The target was the F4B subunit of formate dehydrogenase from Alphaproteobacteria, or possibly one domain of it. Its binding site was a largely helical, hydrophobic surface with acidic side chains along the edges.

Target sequence: MASQPDLHPSDPAAVYMAEVERQCAADPLLSPLAAGILAGAMLNVAQDSRSFARLLGVEHALVLREVEQLSLTGQLAVTRRDERTQRTFYALGMPVLDAANDPA

Starting binder, an 87-residue minibinder: MSREELRRFIRELVEAAFDLAERSASPAEFARRFRELIASQDSALREAFAKFFLIYGDYGLAGIPEAEREEYVDEGVEFVLDSLERQ

Computed backbone of the complex, before any changes:
Amino acid sequence: MASQPDLHPSDPAAVYMAEVERQCAADPLLSPLAAGILAGAMLNVAQDSRSFARLLGVEHALVLREVEQLSLTGQLAVTRRDERTQRTFYALGMPVLDAANDPA
Amino acid sequence: MSREELRRFIRELVEAAFDLAERSASPAEFARRFRELIASQDSALREAFAKFFLIYGDYGLAGIPEAEREEYVDEGVEFVLDSLERQ
Repeated sequence: MASQPDLHPSDPAAVYMAEVERQCAADPLLSPLAAGILAGAMLNVAQDSRSFARLLGVEHALVLREVEQLSLTGQLAVTRRDERTQRTFYALGMPVLDAANDPA
Repeated sequence: MSREELRRFIRELVEAAFDLAERSASPAEFARRFRELIASQDSALREAFAKFFLIYGDYGLAGIPEAEREEYVDEGVEFVLDSLERQ
């Protein structure tokens, strides 16, 4: 069988959902929305709350709530927040190795 | 397909998705089965249902109270229809 991993690479929904599944497998405590936010960051398709909300059709307030929870668990790192719009920028969190010595 | 036929079809998929969530042992199993459920659909439906998964999947996994199930199913159907119209 000729491999058919992505003979039609224009199926971004399938690529996204495969990454969502991978995120859920890696952490069984993730909600679907939390896994979706991590998948978006992993695929570099959305790295802030407003872009994610717009792209996926999810209410911005719900995205903000999940980003905060993922930040509390260290799975996302908030890099900047626009206080006027509440738009929150984030990156994937660092693995636990020695980040505790960063004073600032 | 008429709008009424499309709505009924979408409702069948929404109900199937909630049933899958209730029967799945984990969010990962649910995500896998959900991908299988929508794999045969056209790309517009797959996109709409990927968005549906993010919003409504947690309700299915947590268990929808019986008194609220019809409301969540109806909302999910309207969400998918709206997503299709915005494409």

The binder's second helix lay along the target's M17, E21 and C24, while its third ran past D11, Y16, P32, L56 and V58. Every structure and outcome described here came from a prediction, not an experiment. Each variant was built on the best design so far, the reference, and compared with it. Mutations always refer to the binder.

## Position 32

With R32E, computed binding went down sharply. The arginine had rested against the target's E21, and the glutamate in its place brought two negative charges together. The binder's R35 also lost its packing against E21. Repulsion probably contributed, as may the loss of a positive charge.

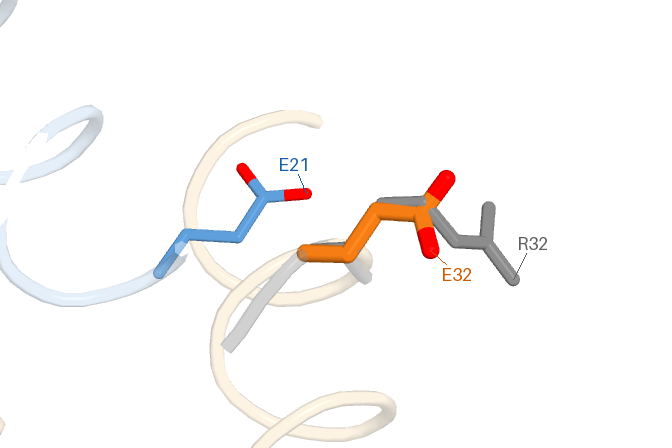
R32E beside the target's E21, with the old side chain in gray, the new one in orange and target residues in blue. Each close-up shows one of several predicted models, with close polar atoms joined by dashes; the text counts only contacts that most of the models share.

## Position 55

I55F, in the third helix, was predicted to destabilize the complex severely. The isoleucine had sat against the target's V58, whereas the phenylalanine touched L62 instead. One hydrophobic contact had been traded for another, so perhaps the rigid ring fitted this spot poorly.

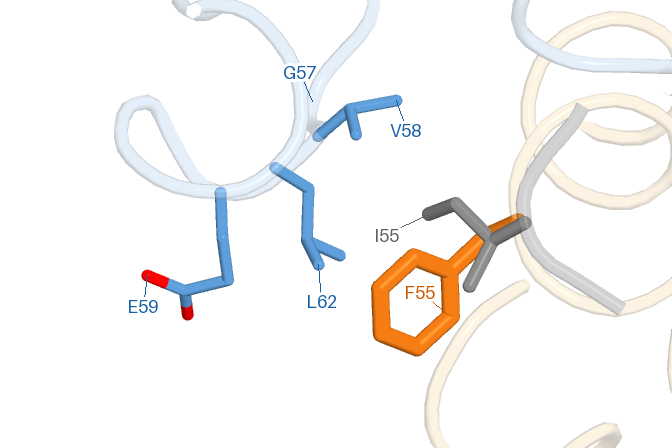
I55F with the target's G57, V58, E59 and L62.

## Position 28

Next came A28R in the second helix, and computed binding fell a long way. Alanine and arginine both touched the target's C24 and A25, so the contacts did not explain the drop. A long, charged side chain may be awkward against these small, uncharged residues.

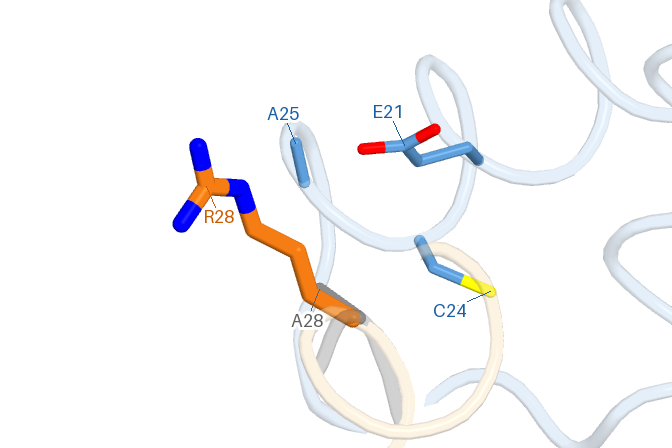
A28R near the target's E21, C24 and A25.

## Positions 35 and 54

Together, R35L and L54F greatly destabilized the predicted complex, leaving no reliable binding arrangement. The binder's R35 had lain across the target's M17, A18 and E21, forming a salt bridge with E21 that leucine cannot make. Its L54 had nestled against the target's Y16 and L56. Either mutation could have been responsible.

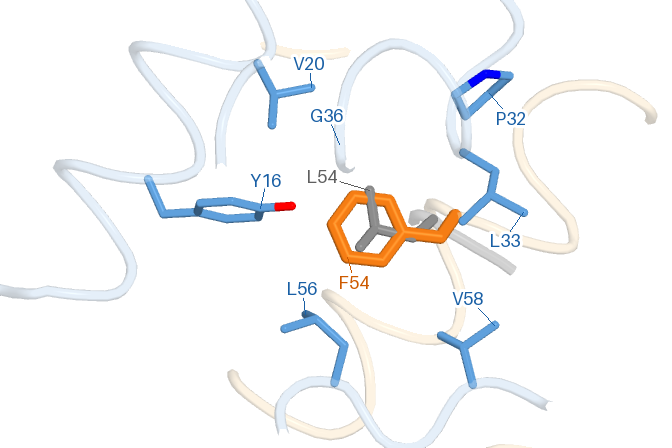
L54F among the target's Y16, P32, L33, L56 and V58.

## Positions 32 and 35

The pair R32M and R35G sent computed binding steeply down. Methionine only grazed the target's E21, and glycine hardly reached M17 or E21. The salt bridge was gone, and glycine also tends to weaken helices, though the two mutations could not be separated. A new hydrogen bond from the binder's K51 to the backbone of the target's L55 did not compensate.

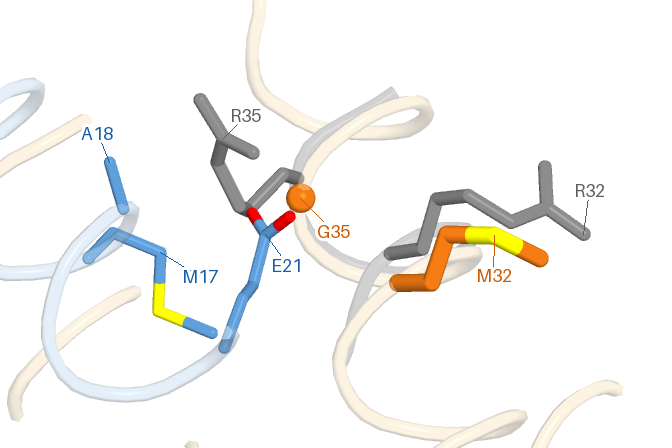
R32M and R35G opposite the target's M17, A18 and E21.

## Position 54

For L54F alone, the prediction was a much less stable complex. Where leucine had fitted against the target's Y16 and L56, phenylalanine gave no dependable placement of the binder, suggesting too little room for a ring. This mutation was enough to account for the earlier result with R35L, whose own effect remained unknown.

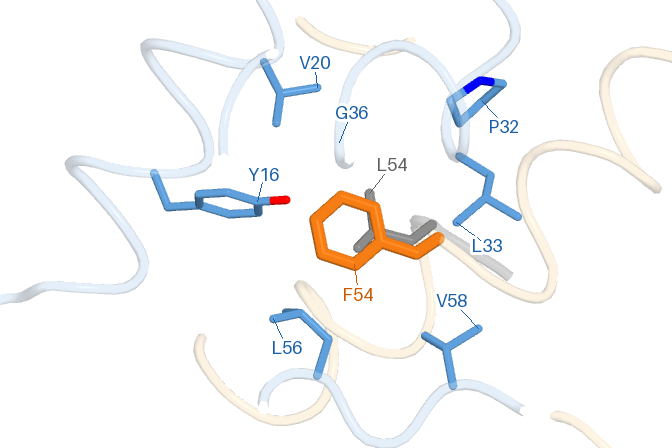
L54F with the target's Y16, V20, L33, G36 and L56.

## Position 50

A50Y, in the third helix, lowered computed binding substantially. Tyrosine kept the alanine's contact with the target's M17 and reached A13 too. But the binder's F34 came away from M17, and R35 lost its packing against A18 and E21. The bulky ring seemed to gain its contact by prying the second helix away.

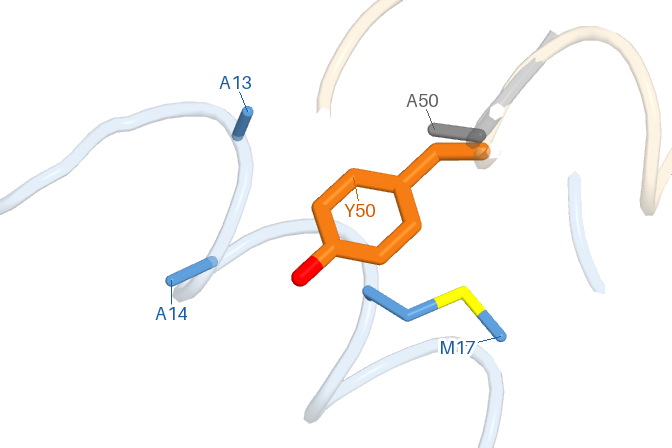
A50Y beside the target's A13, A14 and M17.

## Position 53

F53A was predicted to be strongly destabilizing. The phenylalanine had spanned the target's M17, V20 and P32, and with alanine the binder could not be placed with confidence. Removing the ring probably left a hydrophobic hollow in the middle of the interface.

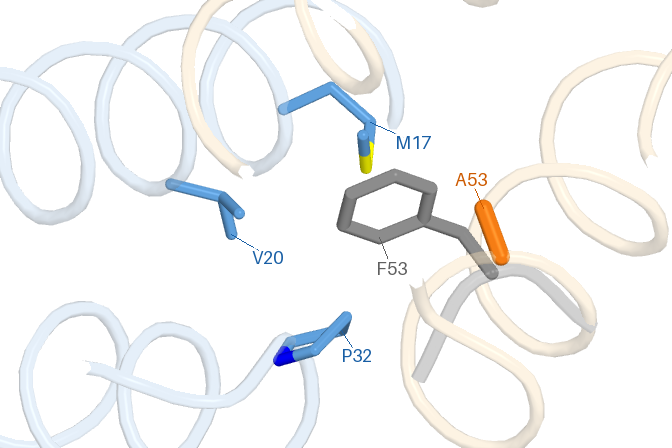
F53A laid onto the earlier design's pose, with the target's M17, V20 and P32.

## Position 32 again

Computed binding went down markedly with R32Q. Glutamine still touched the target's E21, and the binder's K51 gained a hydrogen bond to the backbone of the target's L55, but R35 again lost its packing against E21. Glutamine is neutral, so repulsion could not be the whole story at this position. The arginine itself appeared to matter, through its charge or by steadying R35.

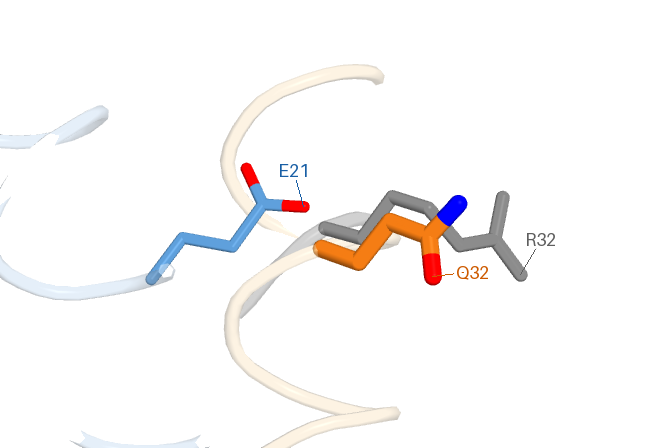
R32Q next to the target's E21.

## Positions 32 and 58

Combining R32I with D58I cost a great deal of predicted stability, and no trustworthy pose emerged. The binder gave up the arginine facing the target's E21 and the aspartate resting on the target's P32. Since replacing that arginine had already been costly by itself, this said little about position 58.

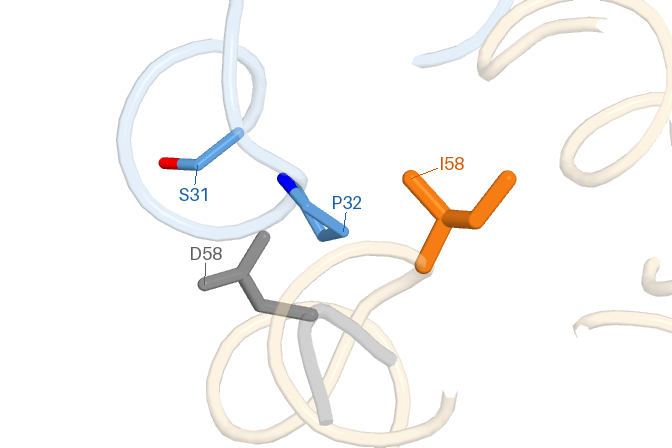
D58I laid onto the earlier design's pose, near the target's S31 and P32.

## Position 31

Under A31K, computed binding plunged. The alanine had sat against the target's E21, so a lysine might have seemed a natural partner, yet the modelled pose became uncertain. Most likely the helices approached too closely here for a long side chain, whatever its charge.

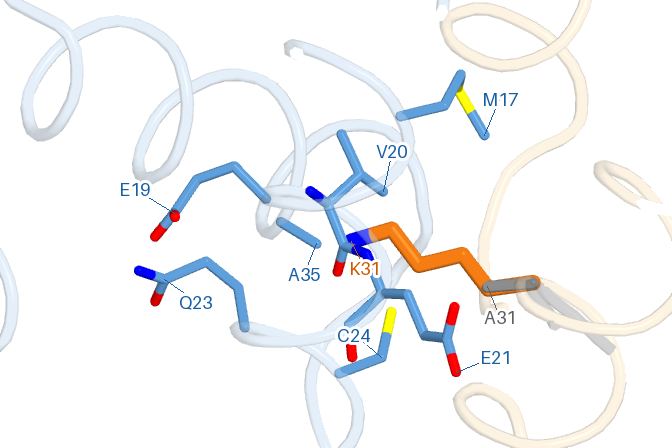
A31K laid onto the earlier design's pose, among the target's M17, V20, E21 and C24.

## Positions 46 and 53

R46K and F53Y together were predicted to stabilize the complex, and this variant became the reference. Lysine preserved the arginine's salt bridge to the target's D11 and also packed against it. Tyrosine covered M17, V20 and P32 just as phenylalanine had. Both mutations kept the essential chemistry, a positive charge and an aromatic ring, and the contacts did not reveal which brought the gain.

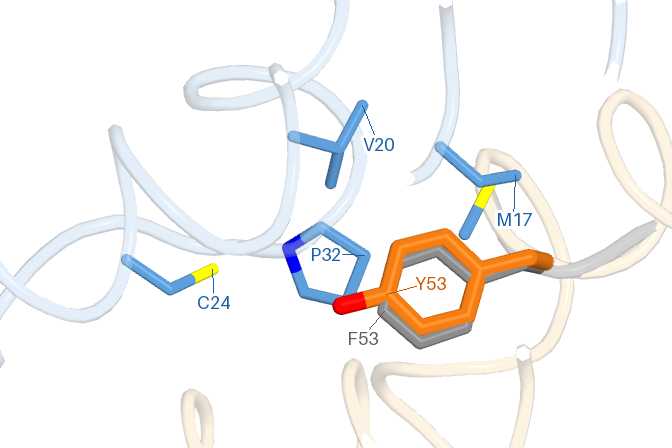
F53Y with the target's M17, V20, C24 and P32.

## Position 55 again

Adding I55R made computed binding go up, so it was carried forward with R46K and F53Y. Isoleucine had touched only the target's V58. Arginine lay along V58, E59 and L62 and formed a salt bridge with E59. Its flexible stem plausibly served the hydrophobic residues while its tip paired with the acid, something phenylalanine could not offer.

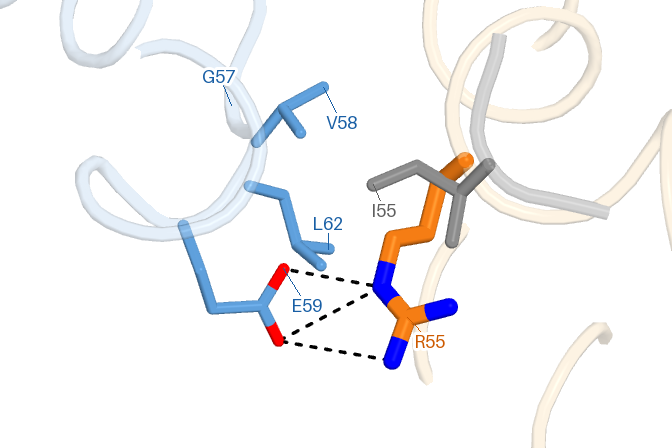
I55R alongside the target's G57, V58, E59 and L62.

## Positions 54 and 55

L54N with R55I heavily destabilized the modelled complex, and no convincing pose remained. In the current reference, the binder's L54 was surrounded by the target's Y16, L33, F52 and L56, an unwelcoming setting for polar asparagine. Returning to isoleucine also undid the beneficial arginine and its salt bridge to E59, so both mutations probably contributed.

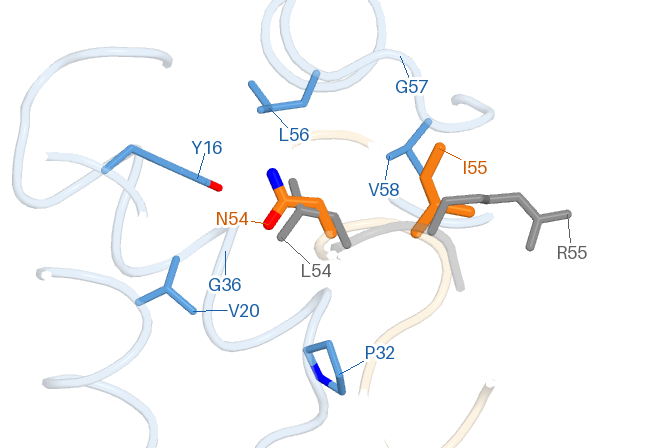
L54N and R55I laid onto the earlier design's pose, near the target's Y16, P32, L56 and V58.

## Position 51

K51R left computed binding essentially unchanged, and the reference kept its lysine. Arginine held the same contact with the target's L56 and added a hydrogen bond to the backbone of the target's L55. An exposed hydrogen bond competes with water, which may be why it brought no clear gain.

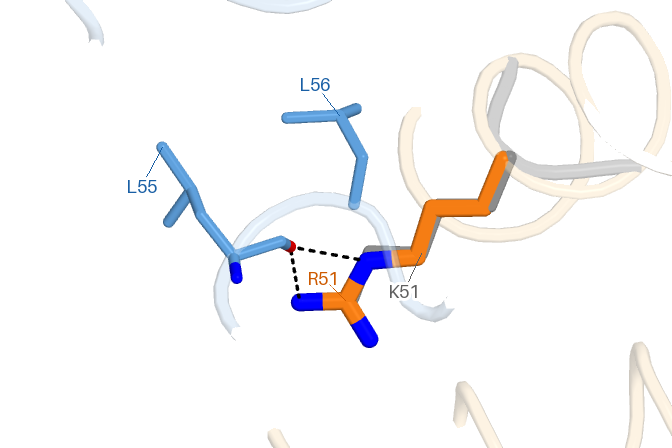
K51R beside the target's L55 and L56.

## Positions 32 and 55

A large drop in computed binding followed R32A and R55Y. Alanine still touched the target's E21, and the binder's A31 gained a contact with C24. Tyrosine stayed against the target's V58, E59 and L62, with a hydrogen bond to E59 replacing the salt bridge. The footprint thus survived, pointing to the lost positive charges, though neither mutation was tested alone.

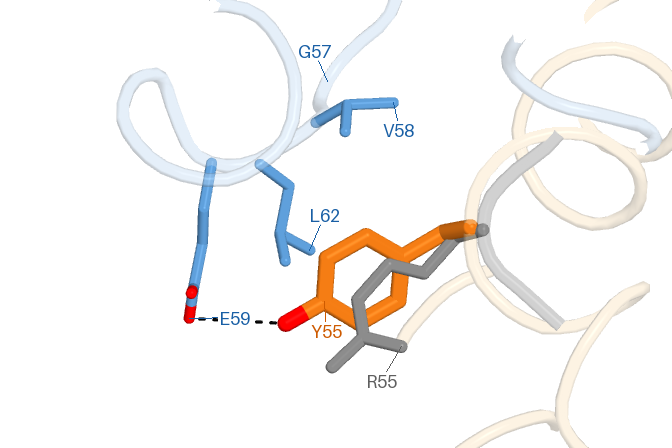
R55Y with the target's G57, V58, E59 and L62.

## Positions 55 and 57

With R55L and G57L, the complex was predicted to be far less stable, and its geometry became unclear. Leucine at 55 could not pair with the target's E59 as arginine had. The binder's G57 had only brushed the target's P32, and a leucine there may have crowded the interface. The two effects could not be untangled.

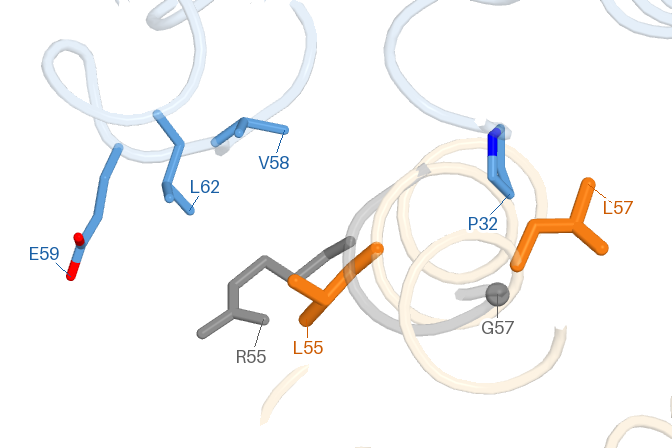
R55L and G57L near the target's P32, V58, E59 and L62.

## Positions 31 and 54

A31R plus L54V drove computed binding down considerably. Arginine touched the target's C24 as well as E21. Valine kept L33, now with a backbone-to-backbone hydrogen bond, and reached G36, but lost the leucine's contacts with Y16, F52 and L56.

Elsewhere, the binder's E47 met the target's A13, and K51 hydrogen-bonded to the backbone of the target's L55. Meanwhile the binder's A28, R32 and F34 lost contact with C24, E21 and M17, respectively. The binder seemed to have shifted, and either mutation might have caused that.

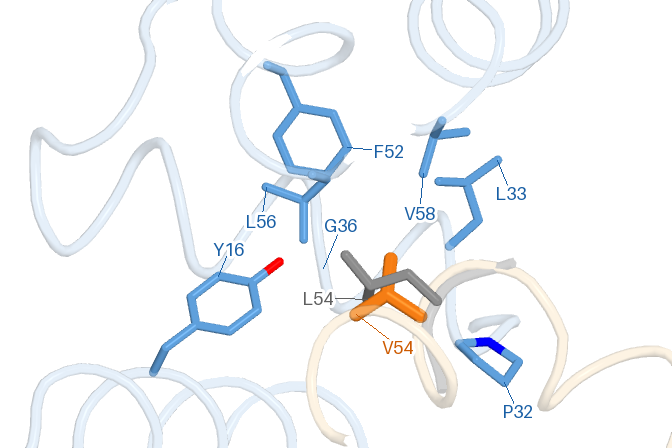
L54V among the target's Y16, L33, G36, F52 and L56.

## What the predictions favor

The best design carried R46K, F53Y and I55R. Its computed binding was far above that of the start, and its interface was modelled with confidence.

Final sequence: MSREELRRFIRELVEAAFDLAERSASPAEFARRFRELIASQDSALKEAFAKFYLRYGDYGLAGIPEAEREEYVDEGVEFVLDSLERQ

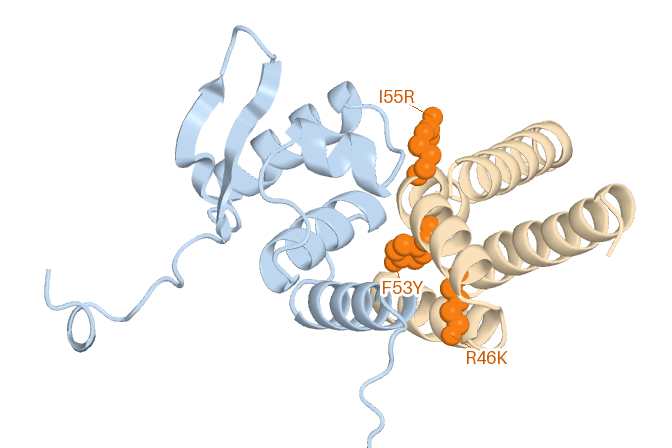
The final complex, with the target in pale blue, the binder in pale orange and the side chains that differ from the start as orange spheres.

The predictions favor a closely fitted hydrophobic center. Binder position 53 wants an aromatic ring across the target's M17, V20 and P32, and position 54 wants leucine among Y16, L33, F52 and L56. The binder's F34 adds to the cover on M17.

Around that center, they favor positive side chains facing the target's acids: arginines at binder positions 32 and 35 for E21, lysine at 46 for D11, and arginine at 55 for E59. At position 51, lysine and arginine serve about equally.

They argue against enlarging the binder's alanines at 28, 31 and 50, even to place a positive charge near an acid. They also discourage stripping the ring from 53, putting phenylalanine at 54 or 55, and replacing the arginine at 32. New contacts were not enough when they came at the expense of the existing fit.